The surface this antibody Fv covers is a largely helical patch on a metalloregulator of the ArsR/SmtB transcription factor family. It takes in a helix bearing both hydrophobic and charged side chains, the loop leading into that helix, and parts of the neighbouring strands and helices.

Target: MSTNAALDAAATAIANPTRRQLIEHLATGPTSVSTLAELLEVTLPAVLKQLGILERAGIVARHKTGRVVTVALVPGSLAPLQEWALQSHLFWTGHLDRFAAHVSPTRPETGPK

Starting Fv: VH: QVQLVQSGAEVKKPGSSVKVSCKASGGNVKIDTNSWVRQAPGQGLEWMGWIVPNFDVTNYAQKFQGRVIITADESSNTAYMELNSLKSEDTAVYYCAKELMDEYDDDDDGDDFGREIWGQGTMVTVSS VL: DIVLTQTPLSLPVSLGDQASISCRSSQSLLTSSGRTYLHWYLQKPGQSPKLLIYKVSNRASGVPDRFSGSGSGTDFTLKISRVEAEDLGVYFCSQTTLEGTITFGAGTKLELK

Folding the sequences together gives this model.
Amino acid sequence: MSTNAALDAAATAIANPTRRQLIEHLATGPTSVSTLAELLEVTLPAVLKQLGILERAGIVARHKTGRVVTVALVPGSLAPLQEWALQSHLFWTGHLDRFAAHVSPTRPETGPK
Amino acid sequence: QVQLVQSGAEVKKPGSSVKVSCKASGGNVKIDTNSWVRQAPGQGLEWMGWIVPNFDVTNYAQKFQGRVIITADESSNTAYMELNSLKSEDTAVYYCAKELMDEYDDDDDGDDFGREIWGQGTMVTVSS
Amino acid sequence: DIVLTQTPLSLPVSLGDQASISCRSSQSLLTSSGRTYLHWYLQKPGQSPKLLIYKVSNRASGVPDRFSGSGSGTDFTLKISRVEAEDLGVYFCSQTTLEGTITFGAGTKLELK
Repeated sequence: MSTNAALDAAATAIANPTRRQLIEHLATGPTSVSTLAELLEVTLPAVLKQLGILERAGIVARHKTGRVVTVALVPGSLAPLQEWALQSHLFWTGHLDRFAAHVSPTRPETGPK
Repeated sequence: QVQLVQSGAEVKKPGSSVKVSCKASGGNVKIDTNSWVRQAPGQGLEWMGWIVPNFDVTNYAQKFQGRVIITADESSNTAYMELNSLKSEDTAVYYCAKELMDEYDDDDDGDDFGREIWGQGTMVTVSS
Repeated sequence: DIVLTQTPLSLPVSLGDQASISCRSSQSLLTSSGRTYLHWYLQKPGQSPKLLIYKVSNRASGVPDRFSGSGSGTDFTLKISRVEAEDLGVYFCSQTTLEGTITFGAGTKLELK
């Protein structure tokens, strides 16, 4: 998956409240689908659909043992989003500093009229 | 626009089986619950079961447990409902339904959004 | 098993009338999270059912604002503020348990006087 594709996947994955809650719960460790549905009090089919979106985006992976489906976060899968957000913040901080310096009067201040 | 097209009408004898197909076409159809509902002539709606294909998880109404098998083939965007040991009481129109999610719509309420589409129905007649 | 009882079973109207359809559940549908998985469908003559309202009061995509849903616990109501010819047909309420089990009411036929 290319770097831009990984960023798009991560951004899409978190653009939904239920998916964010699932990621937050899975951050504490691998969890069964039925436990996730109980924790969120969302219907089982709705949770499965949201986990499917996360899996297609490469954010989670499943493991089936018999009838039990367990889901875990894929390590590093959200890093592209984290890196983009950090770089964007540093970029805007730098532009704001240059903008502040640009609007400050310099030589024309000595010649008021 | 997504459409669900079901297989054609069938006439079956008691004790036999029927397998109804439901093909999704158009749009980018991914990660959907596929539900099956039937309606006997002049009667209301009766839920039979659903499948979430990506996780291969099914849930069947207790009335049909042991007689119904719901499957899906993601490569062809087709779901199937097979009902075994048919009885005359199984004469009905069989519908498939699919819930669609817009992955980019962050205005969803965090649960399913109300984009649900239904196939045209498949009449199954069971008579001796 | 959750039983949904609709009243009336037949509702004759004139075009332009306000219509009101009741759905009563044998058990409270309120979850501890405050969510209620009560939905409304319309089946027009010769057509498949279509979702109108989900989770009590949310209109499905493309549903006109003359349709509104309300209620809580065990008692739910669908209202049509001005009946149009395209609104005729059978209305079903439906519920989904957290485990994903679905039941339907028996239906209410909205028909011309």

All structures and outcomes here come from computation, not from experiment. Numbering runs sequentially along each chain and follows no antibody scheme. Binder residues carry VH or VL, and unprefixed residues belong to the target.

For VH F55W, predicted binding to the target is higher than with the starting design. The phenylalanine in CDR-H2 already lies among V33, L48, L51, R62 and V69. Tryptophan keeps these neighbours, reaches V71 and hydrogen bonds to the L48 backbone. Its larger ring probably fills the site better, while offering an NH that phenylalanine lacks. This mutant becomes the current lead.

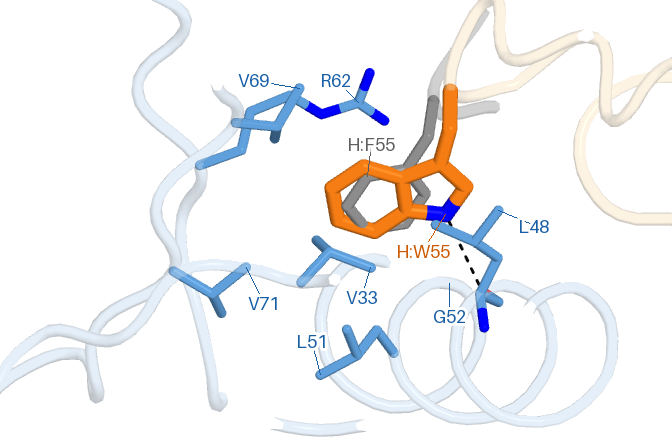
VH F55W, with the old side chain in gray, the new one in orange, and target residues including L48, L51, V69 and V71 in blue. Here and below, any dashes link polar atoms that lie close in one sampled model; the description keeps to bonds found in a majority of the models.

VH N54D + VH M101A seems to enhance predicted affinity. In CDR-H2, aspartate turns a hydrogen bond with R62 into a salt bridge, though it sits near the like-charged E55. In CDR-H3, alanine gives up methionine's packing against K49 and I53 and only grazes K49. The new charge pair is a plausible benefit, but neither swap is tested alone. Both are carried forward.

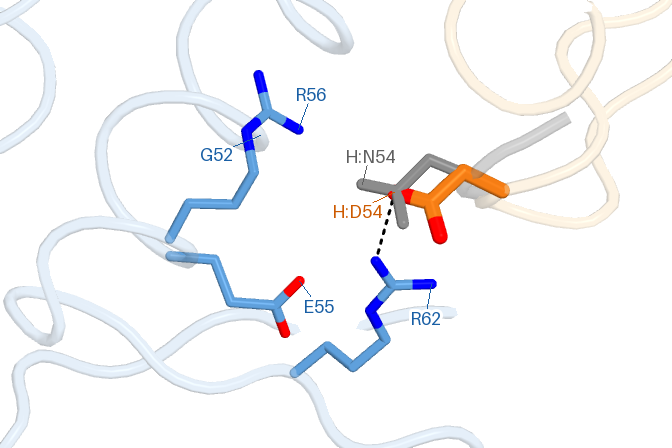
VH N54D beside target E55, R56 and R62.

With VH V57M, computed binding moves in neither direction. Valine in CDR-H2 rests against L48, and methionine extends to V33 and L44 as well. The wider contact brings no evident benefit, and the current lead keeps valine.

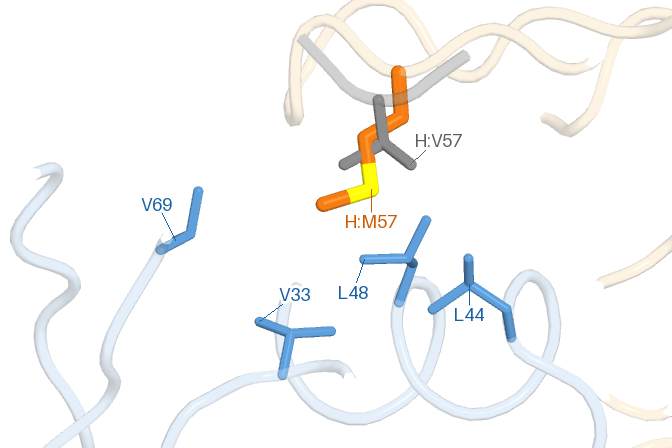
VH V57M with target V33, L44 and L48.

For VH D54Y + VH W55S + VH D105R + VL L98S, modelled binding is lower. The pose shifts: VH Y54 lies along the helix without the R62 salt bridge, and VH S55 makes hydrogen bonds but leaves most of tryptophan's hydrophobic site empty. VH R105 finds no lasting partner, while VL S98 in CDR-L3 loses the backbone bond to L44. Any of these could contribute, and none is kept.

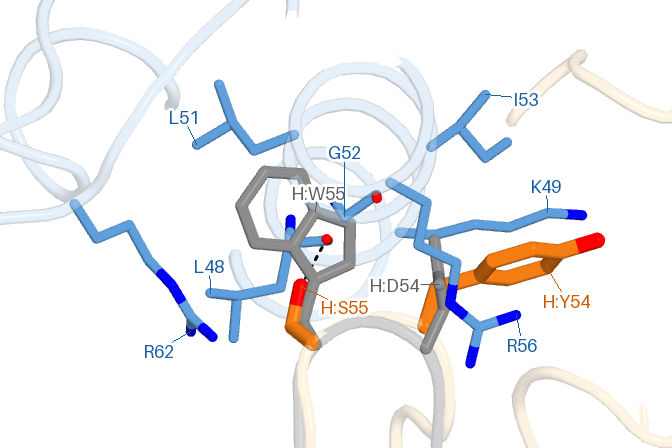
VH D54Y + VH W55S near target L48, G52, R56 and R62, with the old binder overlaid on the new pose.

VH W50V + VH W55F + VH D111V + VL E99M seems to diminish predicted affinity sharply. Valine at VH 50 no longer covers L44 and P45, and phenylalanine at VH 55 gives up L51, G52, V71 and the bond to L48. VH V111 gains contact with V42 and A46, while VL M99 only skims the surface. Shrinking both tryptophans probably costs more than the new contacts repay. The current lead stands.

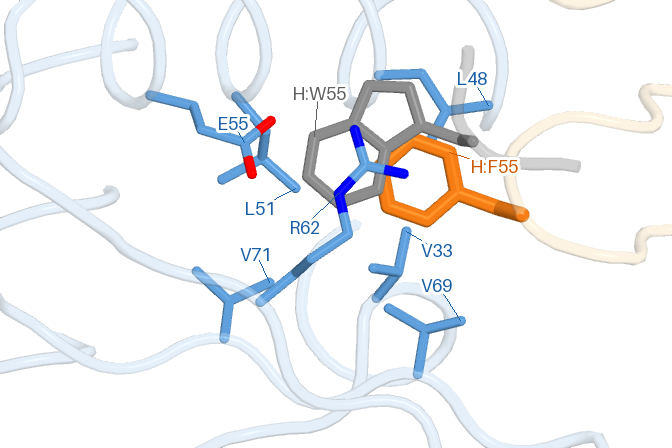
VH W55F among target L48, L51, R62, V69 and V71.

With VL S33R, predicted binding shows no clear movement. Serine in CDR-L1 merely brushes L40 and E41, whereas arginine lies against both and hydrogen bonds to them. These added contacts do not explain the flat result, and the swap is left behind.

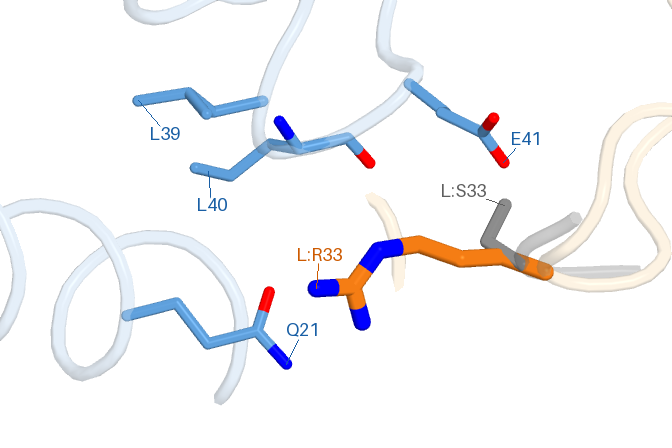
VL S33R beside target L40 and E41.

For VL S32T + VL R35Q, computed binding is lower. Threonine preserves serine's hydrogen bonds to E41. Arginine has only light contact with T18, L40, E41 and V42, and glutamine loses even that. Removing a positive charge near the acidic E41 may be the cost, although this pair does not separate the swaps. Neither is kept.

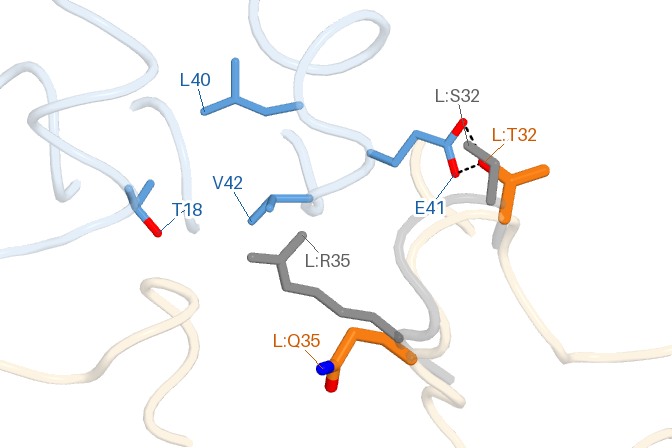
VL S32T + VL R35Q with target T18, L40, E41 and V42.

VH W55Y + VH D109V appears to weaken modelled affinity greatly. Tyrosine hydrogen bonds to E55, but loses V33, G52, V71 and the bond to the L48 backbone. VH V109 in CDR-H3 settles against V42. Tyrosine may be a poor substitute for the shape and NH of tryptophan, though the lost CDR-H3 charge could also matter. The current lead is unchanged.

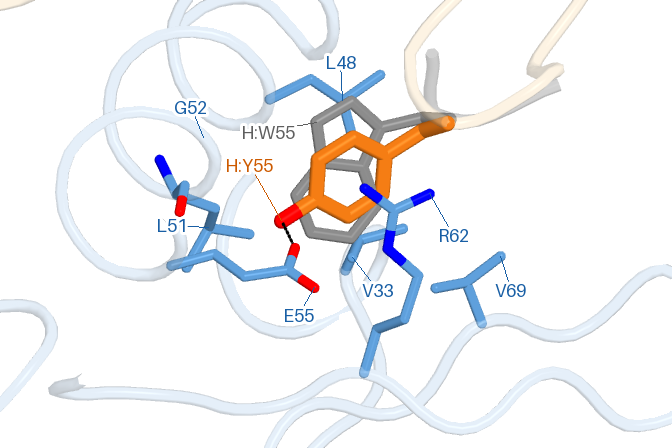
VH W55Y among target L48, L51, E55, R62 and V69.

With VL S32G, predicted binding stays level. Glycine loses the side-chain hydrogen bond to E41 but retains the backbone one, and neighbouring VL S33 picks up a bond to the E41 backbone. The loop seems able to compensate for the missing hydroxyl. Serine stays in the current lead.

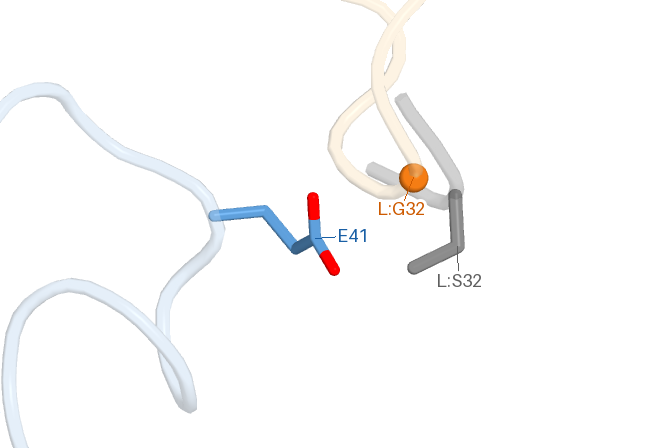
VL S32G next to target E41.

For VH D109E + VL S33T + VL E99G + VL I102T, predicted binding is higher. The longer VH E109 rests against V42, and VL T33 hydrogen bonds to E41 through both backbone and side chain. In CDR-L3, VL 99 still only grazes L44, and VL 102 remains off the interface. Elsewhere, VH D54 gains a salt bridge with R56 and is no longer close to E55, VH T33 meets P45, and the VH D102 backbone bonds to K49. The gain may come from small adjustments across several loops. All four swaps enter the current lead.

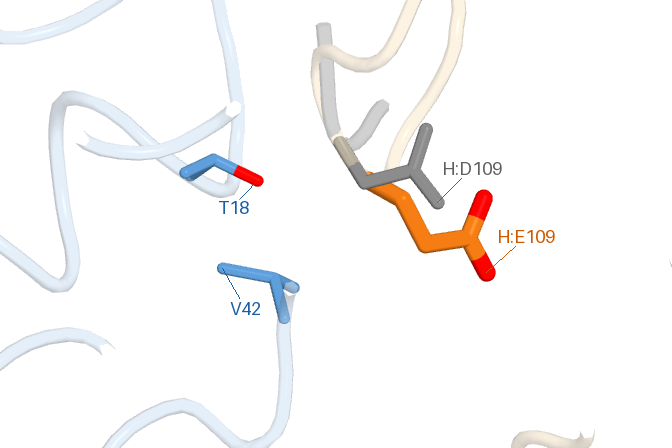
VH D109E with target T18 and V42.

VH V57M, made on this new background, seems to leave computed affinity intact. Methionine adds L44 to valine's contact with L48. As before, extra reach earns nothing clear, suggesting that valine already does what this position needs, and it stays.

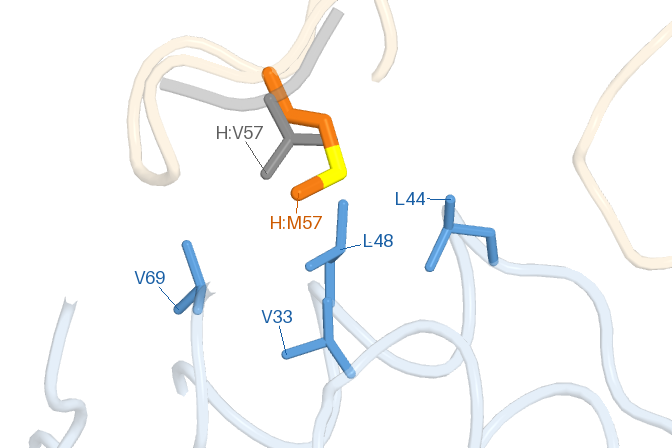
VH V57M near target V33, L44, L48 and V69.

With VH G110D, modelled binding moves downward. The glycine backbone in CDR-H3 hydrogen bonds to Q50, whereas aspartate holds no stable contact. VH D102 also loses its bond to K49, and VH E103 lets go of I53 and R56. Glycine may permit a loop shape that aspartate disturbs, through either its bulk or its charge in an already acidic stretch. The swap is dropped.

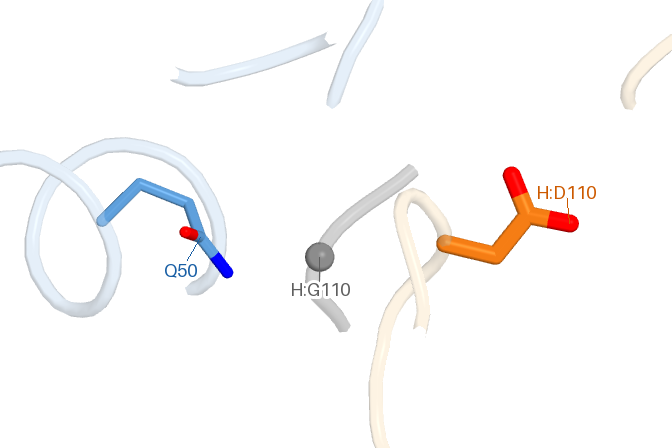
VH G110D beside target Q50.

For VH G110D + VL R35Y, predicted binding is much lower. The Q50 bond again disappears, and tyrosine fails to replace the hydrogen bond that VL R35 makes to the L40 backbone in the current lead. Since the fall is larger than with VH G110D alone, replacing the arginine appears to carry its own cost. Neither swap is kept.

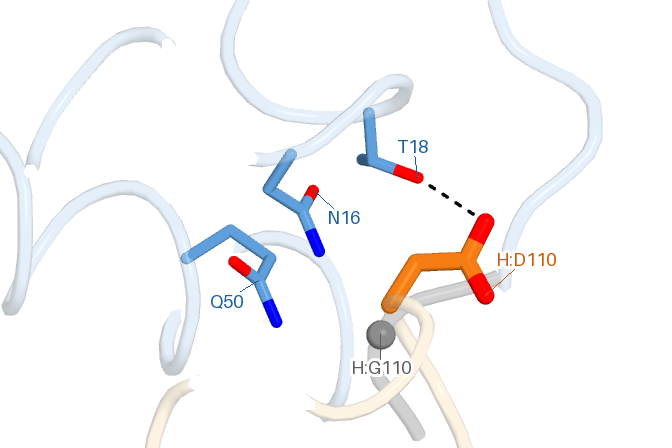
VH G110D with target N16, T18 and Q50.

VL S32T seems to leave predicted affinity as it is. Threonine repeats serine's backbone and side-chain bonds to E41, and the current lead retains serine. This points to VL R35Q as the likelier cause of the earlier loss with VL S32T + VL R35Q, although the background differs.

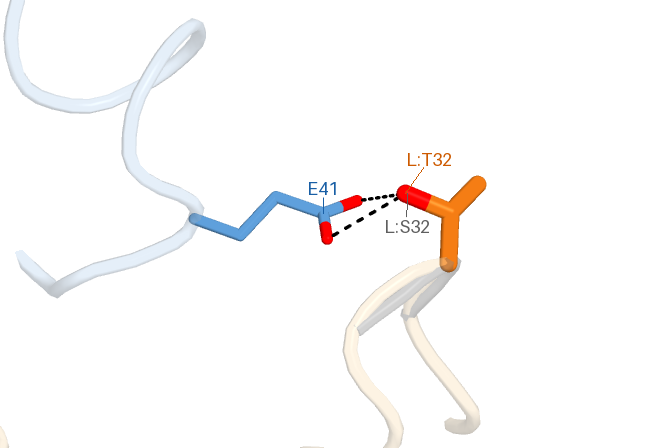
VL S32T next to target E41.

With VH D107E + VH E109V + VL Y37V + VL T96D, computed binding falls steeply. VH E107 loses the backbone bond to N16, and VH V109 leaves V42. Valine at VL 37 lacks tyrosine's bond to the E41 backbone and, like VL D96, scarcely reaches T43. CDR-H3 backbone bonds to T18, K49 and Q50 also vanish, so the damage probably spans both chains. The current lead stands.

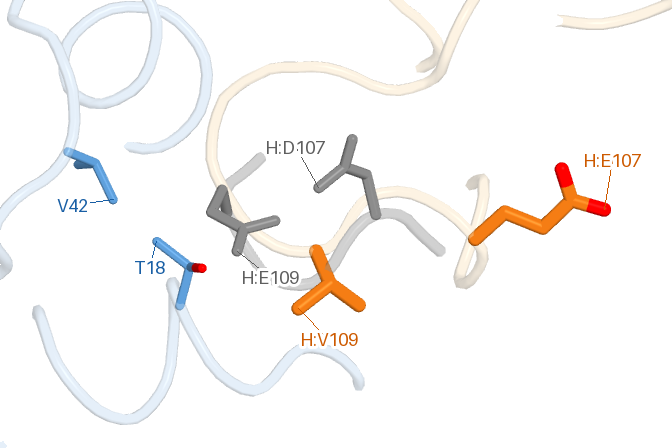
VH D107E + VH E109V with target T18 and V42.

For VH D54G + VH E103A + VH F113I + VL T96V, modelled binding is far lower. The first two swaps remove the salt bridges to R56 and R62, along with contact at I53. VH I113 loses phenylalanine's hold on T43, although VL V96 now meets that residue. Leaving the target arginines without these acidic partners is a likely contributor, as is the loss of CDR-H3 backbone bonds. Nothing is carried forward.

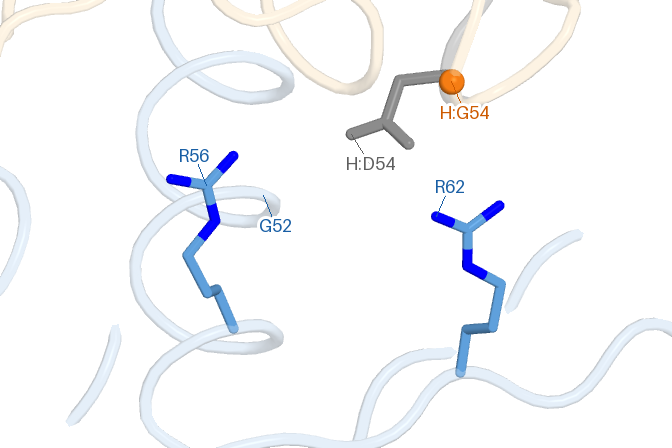
VH D54G beside target G52, R56 and R62.

VH D54N + VH F113Y + VL R35Y + VL L98N seems to reduce predicted affinity severely. In the current lead, VH D54 pairs with R56 and R62, VH F113 covers T43, VL R35 bonds to L40, and VL L98 lies against E41 and V42. The mutant cannot be placed reliably on the target, so its contacts offer no explanation. It is set aside.

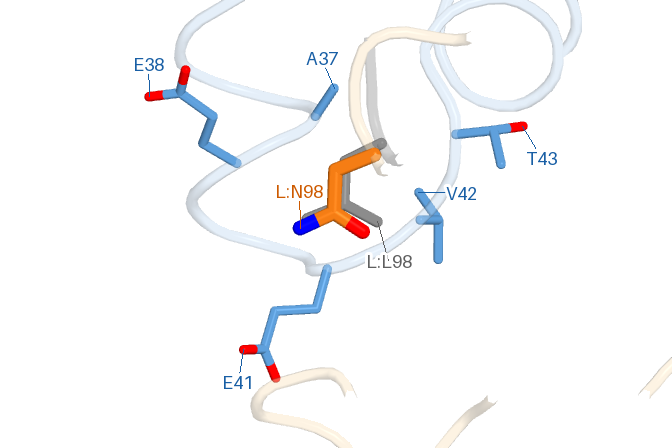
VL L98N near target E41, V42 and T43, with the mutant overlaid on the earlier design's pose.

The best design overall is VH N54D + VH F55W + VH M101A + VH D109E + VL S33T + VL E99G + VL I102T. Its predicted binding is far better than that of the start, and its interface is modelled with confidence.

Final Fv: VH: QVQLVQSGAEVKKPGSSVKVSCKASGGNVKIDTNSWVRQAPGQGLEWMGWIVPDWDVTNYAQKFQGRVIITADESSNTAYMELNSLKSEDTAVYYCAKELADEYDDDDEGDDFGREIWGQGTMVTVSS VL: DIVLTQTPLSLPVSLGDQASISCRSSQSLLTSTGRTYLHWYLQKPGQSPKLLIYKVSNRASGVPDRFSGSGSGTDFTLKISRVEAEDLGVYFCSQTTLGGTTTFGAGTKLELK

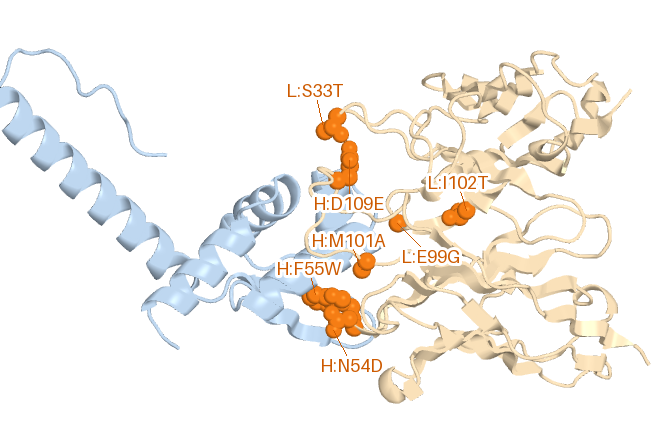
The whole final complex, with the target in pale blue, the binder in pale orange and side chains that differ from the start as orange spheres.

The predictions favor a hydrophobic centre with charged and polar partners around it. Tryptophan at VH 55 has the clearest support, fitting among L48, L51, R62, V69 and V71 while bonding to the L48 backbone. VH W50, VH V52 and VH V57 cover the adjoining L44, P45 and L48. Acidic side chains meet the target's basic ones: VH D54 with R56 and R62, VH E103 with R56, VH D56 with K64, and VH D112 with K49.

They also favor glycine at VH 110, within a CDR-H3 whose backbone bonds to N16, T18, K49 and Q50. Along L40 to L44, the preferred design places hydrogen-bonding side chains at VL T33, VL R35 and VL Y37, and hydrophobic ones at VL L98 and VH F113, though the evidence for these comes from contacts and combined swaps.

The changes to avoid are aspartate at VH 110, smaller residues at VH 55 and, less certainly, removal of VL R35 or of the acids facing R56 and R62. VL 32 tolerates glycine or threonine, while methionine at VH 57 and arginine at VL 33 add contact without improving predicted binding.